# Redesigning an antibody Fv against a RelE/ParE family toxin

The target was a type II toxin-antitoxin system RelE/ParE family toxin from Bacteroidota: MADYAFLFVPIAANEYEEAFRWYEEKSVIAADGFIVAVQEAVNAVCTHPERYRNTYKNLRELTLKKYPFNLIYYIDELNKLIIIVSIYHHKRNPRRKYTKKR

The starting binder was an antibody Fv: VH: QVQLVQSGSEVKKPGASVTVSCKASGYISRSSLIHWVRQAPGQGLEWIGWILVSRGVTNYGQKFEDRVSMTRETSISTAYMELRSLRSDDTAVYYCLTTDYLTFTQENYWGQGTLVTVSS VL: DIQMTQSPSTLSASVGDRVTITCRASQTVSIFLAWYQQKPGKAPNILIYKASTLHNGVPARFSGGGSGTEFTLTISGLQPDDFATYYCQQYNTLQWTFGQGTKVEIK

A model of the two together, with the target as the first chain:
Amino acid sequence: MADYAFLFVPIAANEYEEAFRWYEEKSVIAADGFIVAVQEAVNAVCTHPERYRNTYKNLRELTLKKYPFNLIYYIDELNKLIIIVSIYHHKRNPRRKYTKKR
Amino acid sequence: QVQLVQSGSEVKKPGASVTVSCKASGYISRSSLIHWVRQAPGQGLEWIGWILVSRGVTNYGQKFEDRVSMTRETSISTAYMELRSLRSDDTAVYYCLTTDYLTFTQENYWGQGTLVTVSS
Amino acid sequence: DIQMTQSPSTLSASVGDRVTITCRASQTVSIFLAWYQQKPGKAPNILIYKASTLHNGVPARFSGGGSGTEFTLTISGLQPDDFATYYCQQYNTLQWTFGQGTKVEIK
């Protein structure tokens, strides 16, 4: 059972929606699969918050199954909350994912 | 569809506390927030804070941080906002609203509002 | 704290007019800006989110623009139902800020 809850910051929610809409235009099956891949990644992180790679300061990341996207998050230990700060495509410049204002 | 029904109007004296309830009918997801916003007579909208329904985690506006408490009772799908140490300038209509950034339609459902009057 | 400033405070217009309301943020809010419409005695209704995306069911005569610190709401071909107060609201952070409102009145 997941012990942590999660919250998407606005830019992460926007990145998620944009990716979903992109797949939706190409294939409903691909779009549905993308939703499932994101849900599975969020559940994995909420279950095992510290399992995944700490790649920049307090940020950690997990690659989605079957999709070329990473989930970027940090842990609010006080509130038992996973803060999802980005869902970024592998072909984008990885440095931009860390320069977002807090 | 979500409907939010708030408790009735209140008249309070300065220094007292008020609690406004907000009952949801319909689905509230793990990612849903309940926000509280107020509007003094003839004035604009002022954000008070939010509560994450799934966990009860809160985030308050700096102006209210010392005087507000937000809670929820998941068994009856009801959120609560308590405002303490009331002053006359707390007279306003208090709204609850639900948002969920992950619905991709930017869900934004408002309660009907609760008038709180603070007078001597 | 991010401050949102609307202009004008009040705007008089006739049915059929094109009206534009401006919202300025004290620091960048990227595209995370919403517009609301409120009629007397009613809760606000969202019109636009992400600066320019119309919420479901909002008429096409409403449009939003801008990014960063400067945003606009435009109503092309004002209708009787559009006489209301309009608020911008930033949600770039998880702490919201509303503009002070713009009342659109019948001329």
């Amino acid at each position: 059972m997941a012990d942590y809850a999660f919250l998407f910051v606005p830019i992460a929610a926007n990145e998620y929606e944009e990716a979903f809409r992109w797949y939706e235009e190409k294939s409903v099956i691909a779009a549905d699969g993308f939703i499932v891949a994101v849900q599975e990644a969020v559940n994995a992180v909420c279950t095992h918050p510290e399992r995944y790679r700490n790649t920049y300061k307090n940020l950690r990341e997990l690659t989605l199954k079957k999709y070329p996207f990473n989930l970027i998050y940090y842990i609010d230990e006080l509130n038992k909350l996973i803060i999802i700060v980005s869902i970024y495509h592998h072909k984008r410049n990885p440095r931009r994912k860390y320069t977002k204002k807090r | 569809q979500v409907q939010l029904v708030q408790s009735g109007s209140e008249v309070k004296k300065p220094g007292a506390s008020v609690t406004v309830s907000c009952k949801a009918s319909g689905y509230i997801s793990r990612s849903s927030l309940i926000h509280w916003v107020r509007q003094a007579p003839g004035q604009g909208l002022e954000w008070i804070g939010w509560i994450l329904v799934s966990r009860g985690v809160t985030n308050y506006g700096q102006k209210f941080e010392d005087r507000v408490s937000m809670t929820r009772e998941t068994s009856i799908s009801t959120a609560y906002m308590e405002l303490r140490s009331l002053r006359s300038d707390d007279t306003a209509v208090y709204y609850c609203l639900t948002t969920d950034y992950l619905t991709f339609t930017q869900e934004n459902y408002w309660g009907q509002g609760t008038l709180v009057t603070v007078s001597s | 704290d991010i401050q949102m400033t609307q202009s004008p405070s009040t705007l008089s217009a006739s049915v059929g007019d094109r009206v534009t309301i401006t919202c300025r943020a004290s620091q960048t809010v990227s595209i995370f800006l919403a517009w609301y419409q409120q009629k007397p005695g009613k809760a606000p209704n969202i019109l636009i989110y992400k600066a320019s995306t119309l919420h479901n069911g909002v008429p096409a005569r409403f449009s939003g623009g801008g990014s960063g610190t400067e945003f606009t709401l435009t109503i092309s071909g004002l209708q009787p139902d559009d006489f209301a107060t309009y608020y911008c609201q930033q949600y770039n952070t998880l702490q919201w800020t509303f503009g002070q409102g713009t009342k659109v009145e019948i001329k």

Binder residues carry H: (heavy chain) or L: (light chain), and unprefixed residues belong to the target. Numbering is sequential along each chain. All structures and binding effects here were computed, not measured.

The site centered on a strand, Ala5 through Phe8, and the helix running from Pro10 through Arg21. CDR-H1 and CDR-H2 met the strand, CDR-H3 reached both elements, and the light chain mainly covered the helix's first turns. Each design was built on and compared with the best so far, called the reference.

## H:T103S/L:L94F

H:Thr103 in CDR-H3 had no steady target contact, while L:Leu94 in CDR-L3 rested against Leu7 and Pro10. Binding was evaluated for the pair, which was predicted to help, and this design became the reference.

L:Phe94 lay against Leu7 and Val9, and H:Ser103 remained out of contact. H:Leu52 gained Leu7, while H:Leu102 lost Phe6. The ring plausibly suited this nonpolar patch, though neither change was tested alone.

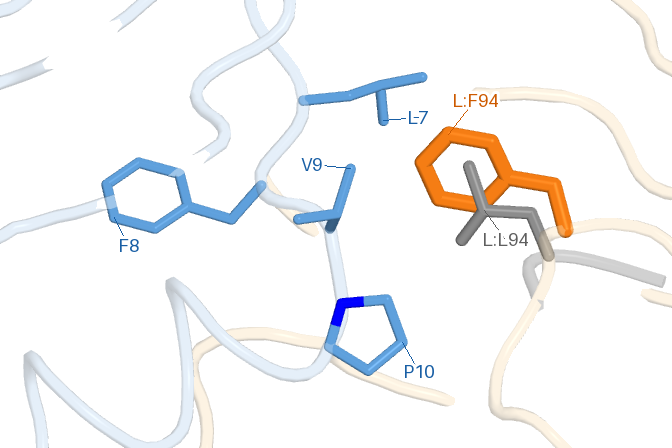
L:L94F beside Leu7, Phe8, Val9 and Pro10, with the old side chain gray, the new one orange and target residues blue. In every panel, a dashed line is a polar contact in that particular model; the text follows the consensus of the predictions, so the two can differ.

## H:Y101W/L:F94I

H:Tyr101 in CDR-H3 hydrogen-bonded to the Phe6 backbone and packed against Leu7 and Phe8. L:Phe94 covered Leu7 and Val9. Together, the changes greatly weakened predicted binding and were dropped.

H:Trp101 touched Leu7, Phe8 and Pro10 without the hydrogen bond, and L:Ile94 made no lasting contact. Either an awkward fit for the bulky indole or the lost ring at L:94 could have been responsible.

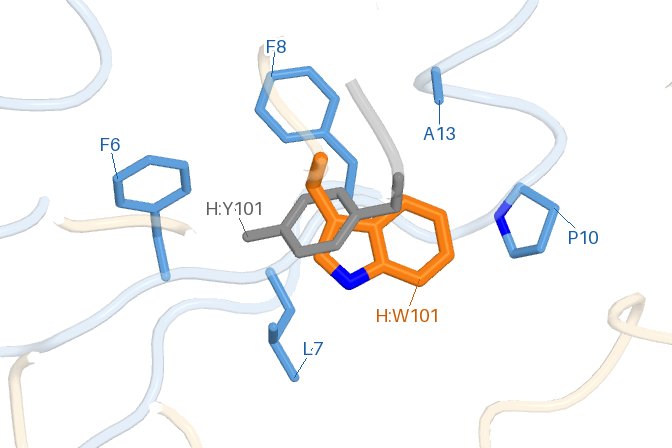
H:Y101W with Phe6, Leu7, Phe8, Pro10 and Ala13.

## H:L52V/H:F104N

H:Leu52 in CDR-H2 touched Leu7, and H:Phe104 in CDR-H3 lay across Tyr16, Glu17, Phe20 and Arg21. With both changes applied, binding was expected to fall sharply, so the reference stayed.

H:Val52 only grazed Ala5 and Leu81, H:Asn104 lost steady contact, and neighboring strand contacts rearranged. A small polar amide was probably a poor substitute for a ring on the helix face, though the valine may also have contributed.

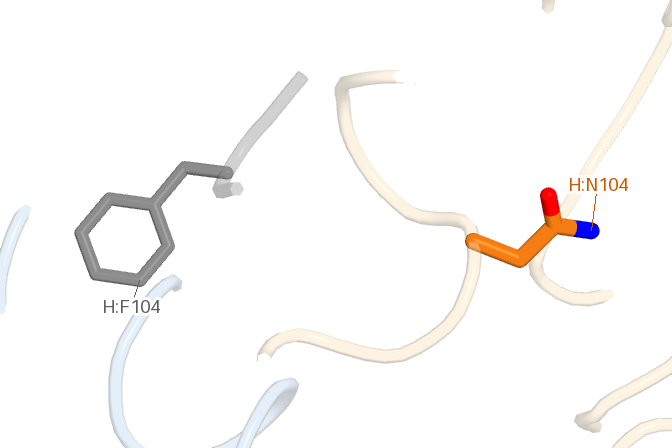
H:F104N, with the old binder laid onto the new pose and no target residue close enough to draw.

## H:R55M/L:N92S

H:Arg55 in CDR-H2 hydrogen-bonded to the Asp3 backbone and leaned on Ala5, while L:Asn92 in CDR-L3 brushed Pro10. The binding outlook was likely neutral, and neither change was kept.

H:Met55 retained Ala5 without the hydrogen bond, L:Ser92 still brushed Pro10, and L:Phe94 gained Phe8. The bond to the target's N-terminal loop may have been worth little, or its loss was offset.

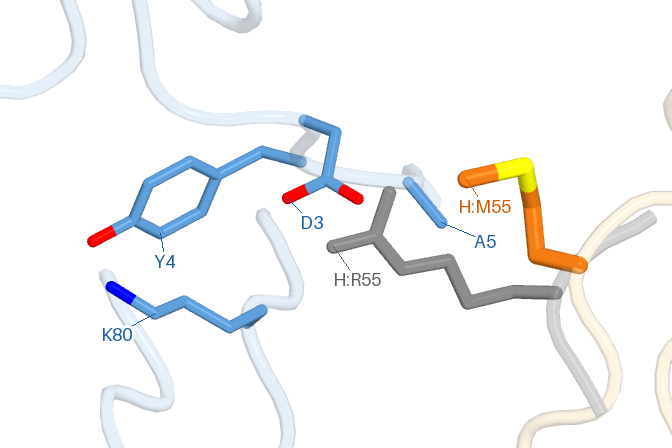
H:R55M with Asp3, Tyr4, Ala5 and Lys80.

## H:R30L/L:F32Y

H:Arg30 in CDR-H1 packed against Phe6, and L:Phe32 in CDR-L1 against Pro10, Ile11 and Asn14. Relative to the reference, the modelled pair seemed to leave complex formation about the same, and it was set aside.

H:Leu30 kept Phe6, suggesting that an aliphatic chain sufficed for that contact. L:Tyr32 gave up Pro10 and Ile11 but hydrogen-bonded to Asn14, as L:Lys50 stopped doing so. These exchanges may have balanced out.

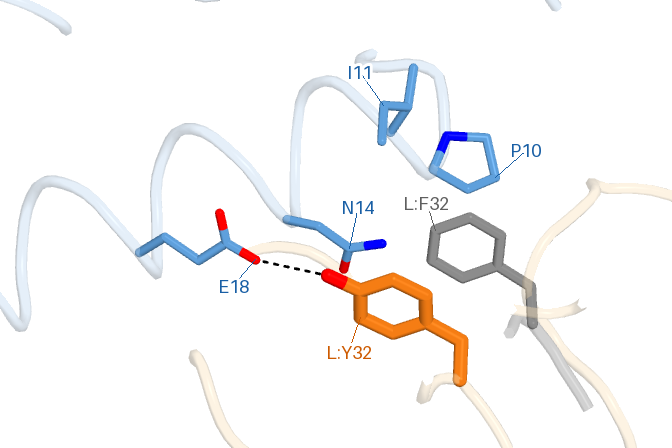
L:F32Y with Pro10, Ile11, Asn14 and Glu18.

## H:V57L/H:L102F

H:Val57 in CDR-H2 touched Asn79 and Leu81, while H:Leu102 in CDR-H3 sat among Phe8, Ala13 and Tyr16. When evaluated, these changes hurt predicted binding and were discarded.

H:Leu57 kept the same partners, and H:Phe102 reached Phe6, Phe8, Tyr16 and Gln39. However, H:Leu52 lost Leu7 and H:Tyr101 lost its bond to Phe6. The added bulk may have shifted the binder along the strand.

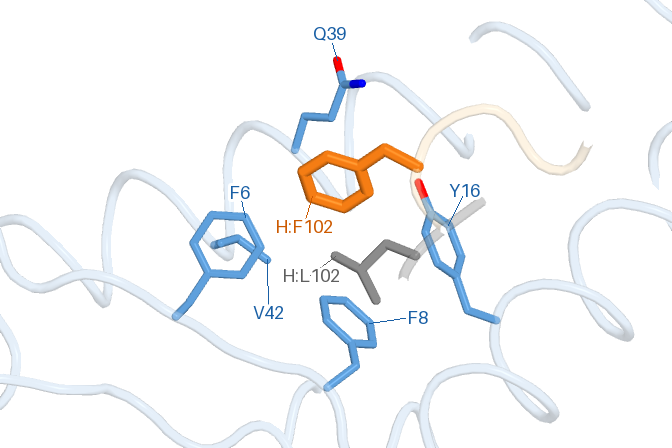
H:L102F with Phe6, Phe8, Tyr16, Gln39 and Val42, the old binder laid onto the new pose.

## H:F104W

H:Phe104 spanned Tyr16, Glu17, Phe20 and Arg21 on the helix. Tryptophan here weakened computed binding and was not retained.

H:Trp104 held Tyr16, Glu17 and Phe20 but lost Arg21, and L:Lys50 lost its hydrogen bond to Asn14. This isolated change suggested that ring shape mattered, with the larger indole fitting less well.

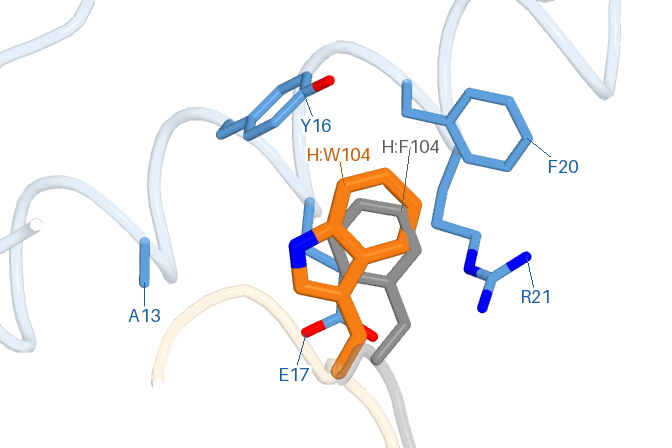
H:F104W with Ala13, Tyr16, Glu17, Phe20 and Arg21.

## H:F104N/L:Y91F

H:Phe104 covered the helix from Tyr16 to Arg21, whereas L:Tyr91 in CDR-L3 only skimmed Pro10. With these changes, binding was predicted to drop steeply, and the reference stood.

H:Asn104 touched only Phe20, while L:Phe91 skimmed Pro10 as before. Lost helix packing was the likelier cause, consistent with the earlier asparagine design.

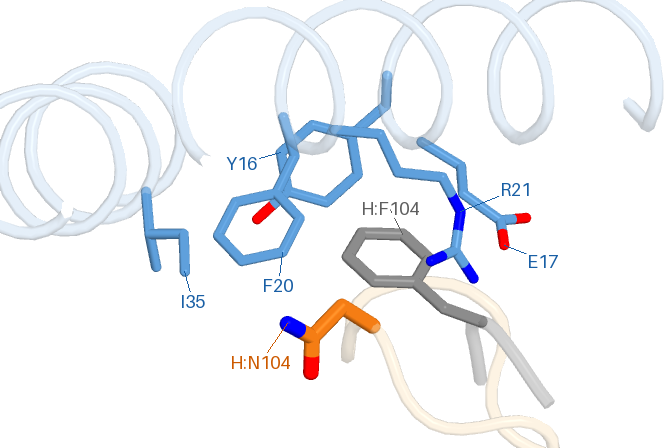
H:F104N with Tyr16, Glu17, Phe20, Arg21 and Ile35.

## H:R30H/H:F104Y

H:Arg30 rested on Phe6, and H:Phe104 on Tyr16, Glu17, Phe20 and Arg21. The binding outlook for this pair was likely negative, so it was left behind.

H:His30 kept Phe6, but H:Tyr104 had no stable target contact. The added hydroxyl may have been hard to accommodate against the helix, although the histidine's share was not separated.

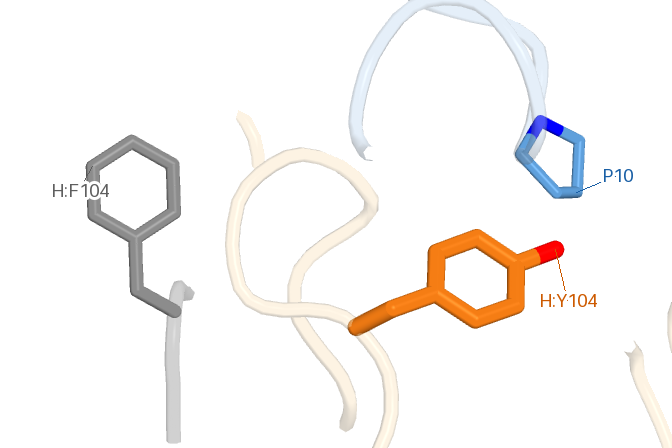
H:F104Y with Pro10, the old binder laid onto the new pose.

## L:F32V/L:N92F

L:Phe32 covered Pro10, Ile11 and Asn14, and L:Asn92 lay at the edge of Pro10. Relative to the reference, the changes were predicted to strongly disfavor complex formation, and both were dropped.

The complex could not be modelled reliably, so no new contacts could be assigned. Removing the ring at L:32 or crowding L:92 were both possible causes.

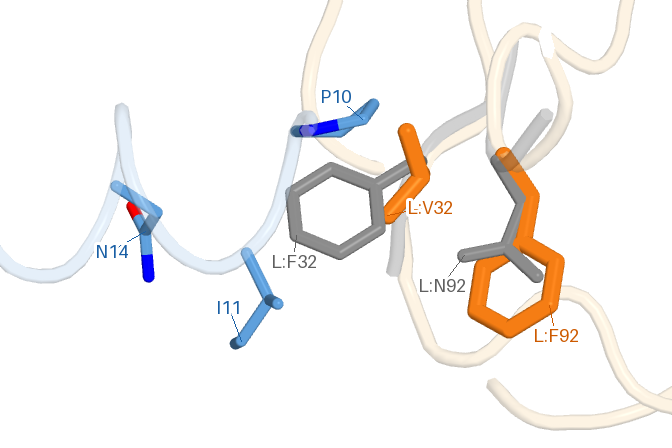
L:F32V/L:N92F with Pro10, Ile11 and Asn14, the variant laid onto the earlier design's pose.

## L:F32T/L:Y91L

L:Phe32 lay over Pro10, Ile11 and Asn14, with L:Tyr91 lightly touching Pro10. On evaluation, this pair badly hurt predicted binding and was not kept.

L:Thr32 made only a hydrogen bond to Asn14, and L:Leu91 still grazed Pro10. Tyrosine at L:32 had made such a bond in a neutral design, so ring bulk may have been what was missing. Losing the ring at L:91 could also have mattered.

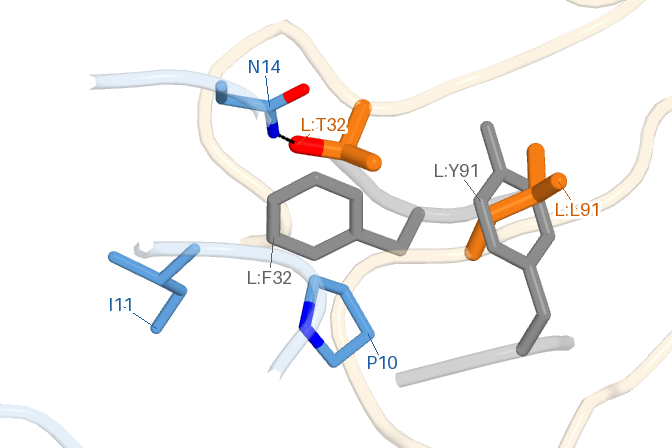
L:F32T/L:Y91L with Pro10, Ile11 and Asn14.

## L:K50N

L:Lys50 in CDR-L2 formed a hydrogen bond with Asn14 and a salt bridge with Glu17. Asparagine weakened predicted binding, so lysine stayed.

L:Asn50 preserved the hydrogen bond, but its short, neutral side chain could not form the salt bridge. The charge pairing therefore seemed to be lysine's more valuable contribution.

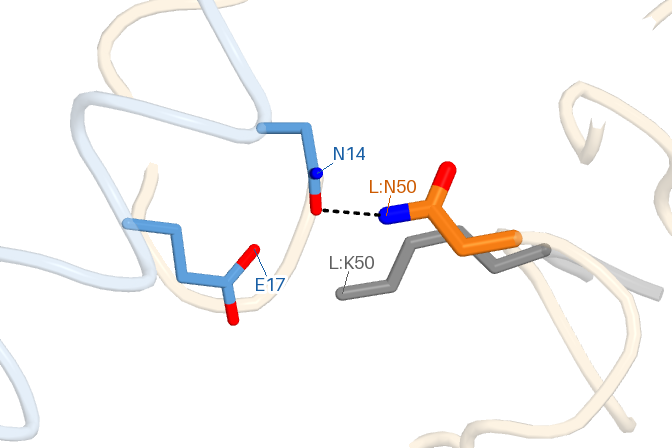
L:K50N with Asn14 and Glu17.

## H:L52F

H:Leu52 packed against Leu7 on the strand. With phenylalanine in its place, binding was expected to go down, and the reference remained.

H:Phe52 kept Leu7 and added Leu81, so the contacts did not readily explain the decline. A rigid ring may have fitted this space less comfortably than leucine.

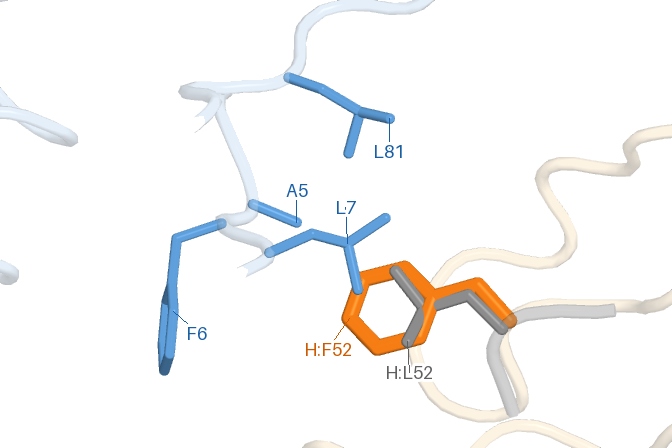
H:L52F with Ala5, Phe6, Leu7 and Leu81.

## H:S54D

H:Ser54 in CDR-H2 had no persistent contact with the target. The binding outlook for aspartate was likely positive, and this design became the reference, adding H:S54D to H:T103S/L:L94F.

H:Asp54 only brushed Ala5, too little to explain the gain. Longer-range electrostatics or an effect on loop shape may have contributed.

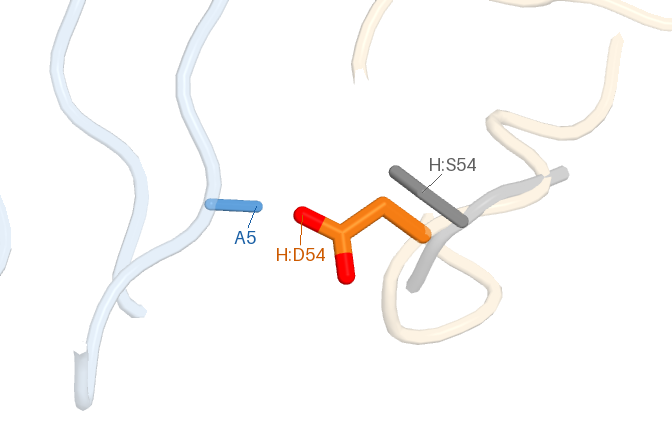
H:S54D with Ala5.

## H:Y101P/H:Q106G

In the new reference, H:Tyr101 hydrogen-bonded to the backbones of Phe6 and Phe8 and packed against Leu7 and Phe8. H:Gln106, also in CDR-H3, had no steady contact. The modelled pair seemed to favor complex formation, and both changes were carried forward.

H:Pro101 just touched Ala13, H:Gly106 stayed out of contact, and H:Arg30 gained a hydrogen bond to Asn43. Tyrosine's contacts thus appeared dispensable. Proline restricts a backbone and glycine permits unusual turns, so together they may have favored a better loop shape.

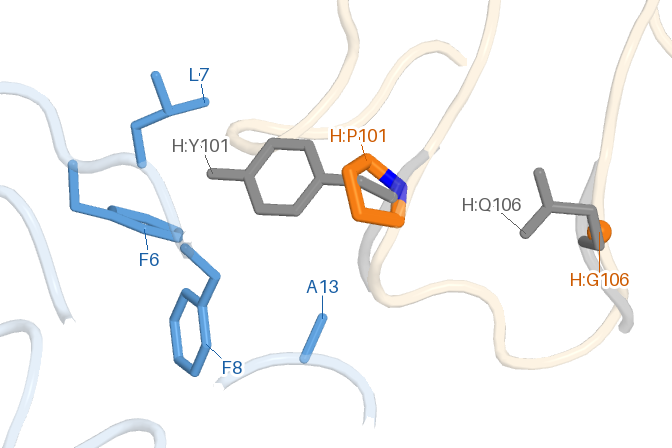
H:Y101P/H:Q106G with Phe6, Leu7, Phe8 and Ala13.

## The resulting binder

The best design combined H:S54D/H:Y101P/H:T103S/H:Q106G/L:L94F. Its predicted binding was far better than that of the starting Fv, and its interface was modelled with confidence.

Its sequence was: VH: QVQLVQSGSEVKKPGASVTVSCKASGYISRSSLIHWVRQAPGQGLEWIGWILVDRGVTNYGQKFEDRVSMTRETSISTAYMELRSLRSDDTAVYYCLTTDPLSFTGENYWGQGTLVTVSS VL: DIQMTQSPSTLSASVGDRVTITCRASQTVSIFLAWYQQKPGKAPNILIYKASTLHNGVPARFSGGGSGTEFTLTISGLQPDDFATYYCQQYNTFQWTFGQGTKVEIK

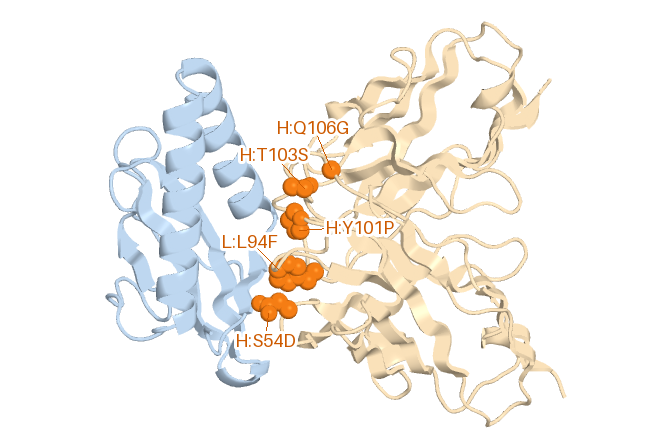
The whole final complex, with the target pale blue, the binder pale orange and side chains that differ from the start as orange spheres.

## What this target wants from a binder

On the helix, the predictions favored phenylalanine at H:104 against Tyr16, Glu17 and Phe20, a positive charge at L:50 opposite Glu17, and an aromatic ring at L:32 near Asn14. H:Leu102 bridged helix and strand, touching Phe6, Phe8, Ala13 and Tyr16.

Along the strand, they favored nonpolar cover, with H:Trp50 on Leu7 and L:Phe94 on Leu7 and Val9. H:Arg30 and H:Arg55 added hydrogen bonds, although each was replaced in a design with neutral predicted binding. Aspartate at H:54 and the H:Pro101/H:Gly106 pair were favored despite little direct contact.

The predictions argued against tryptophan at H:104, phenylalanine at H:52 and asparagine at L:50. Less certainly, because the changes came in pairs, they disfavored asparagine or tyrosine at H:104, small residues at L:32, and extra bulk at H:101 or H:102. Side-chain fit and the Glu17 charge pair appeared to matter more than simply adding contacts.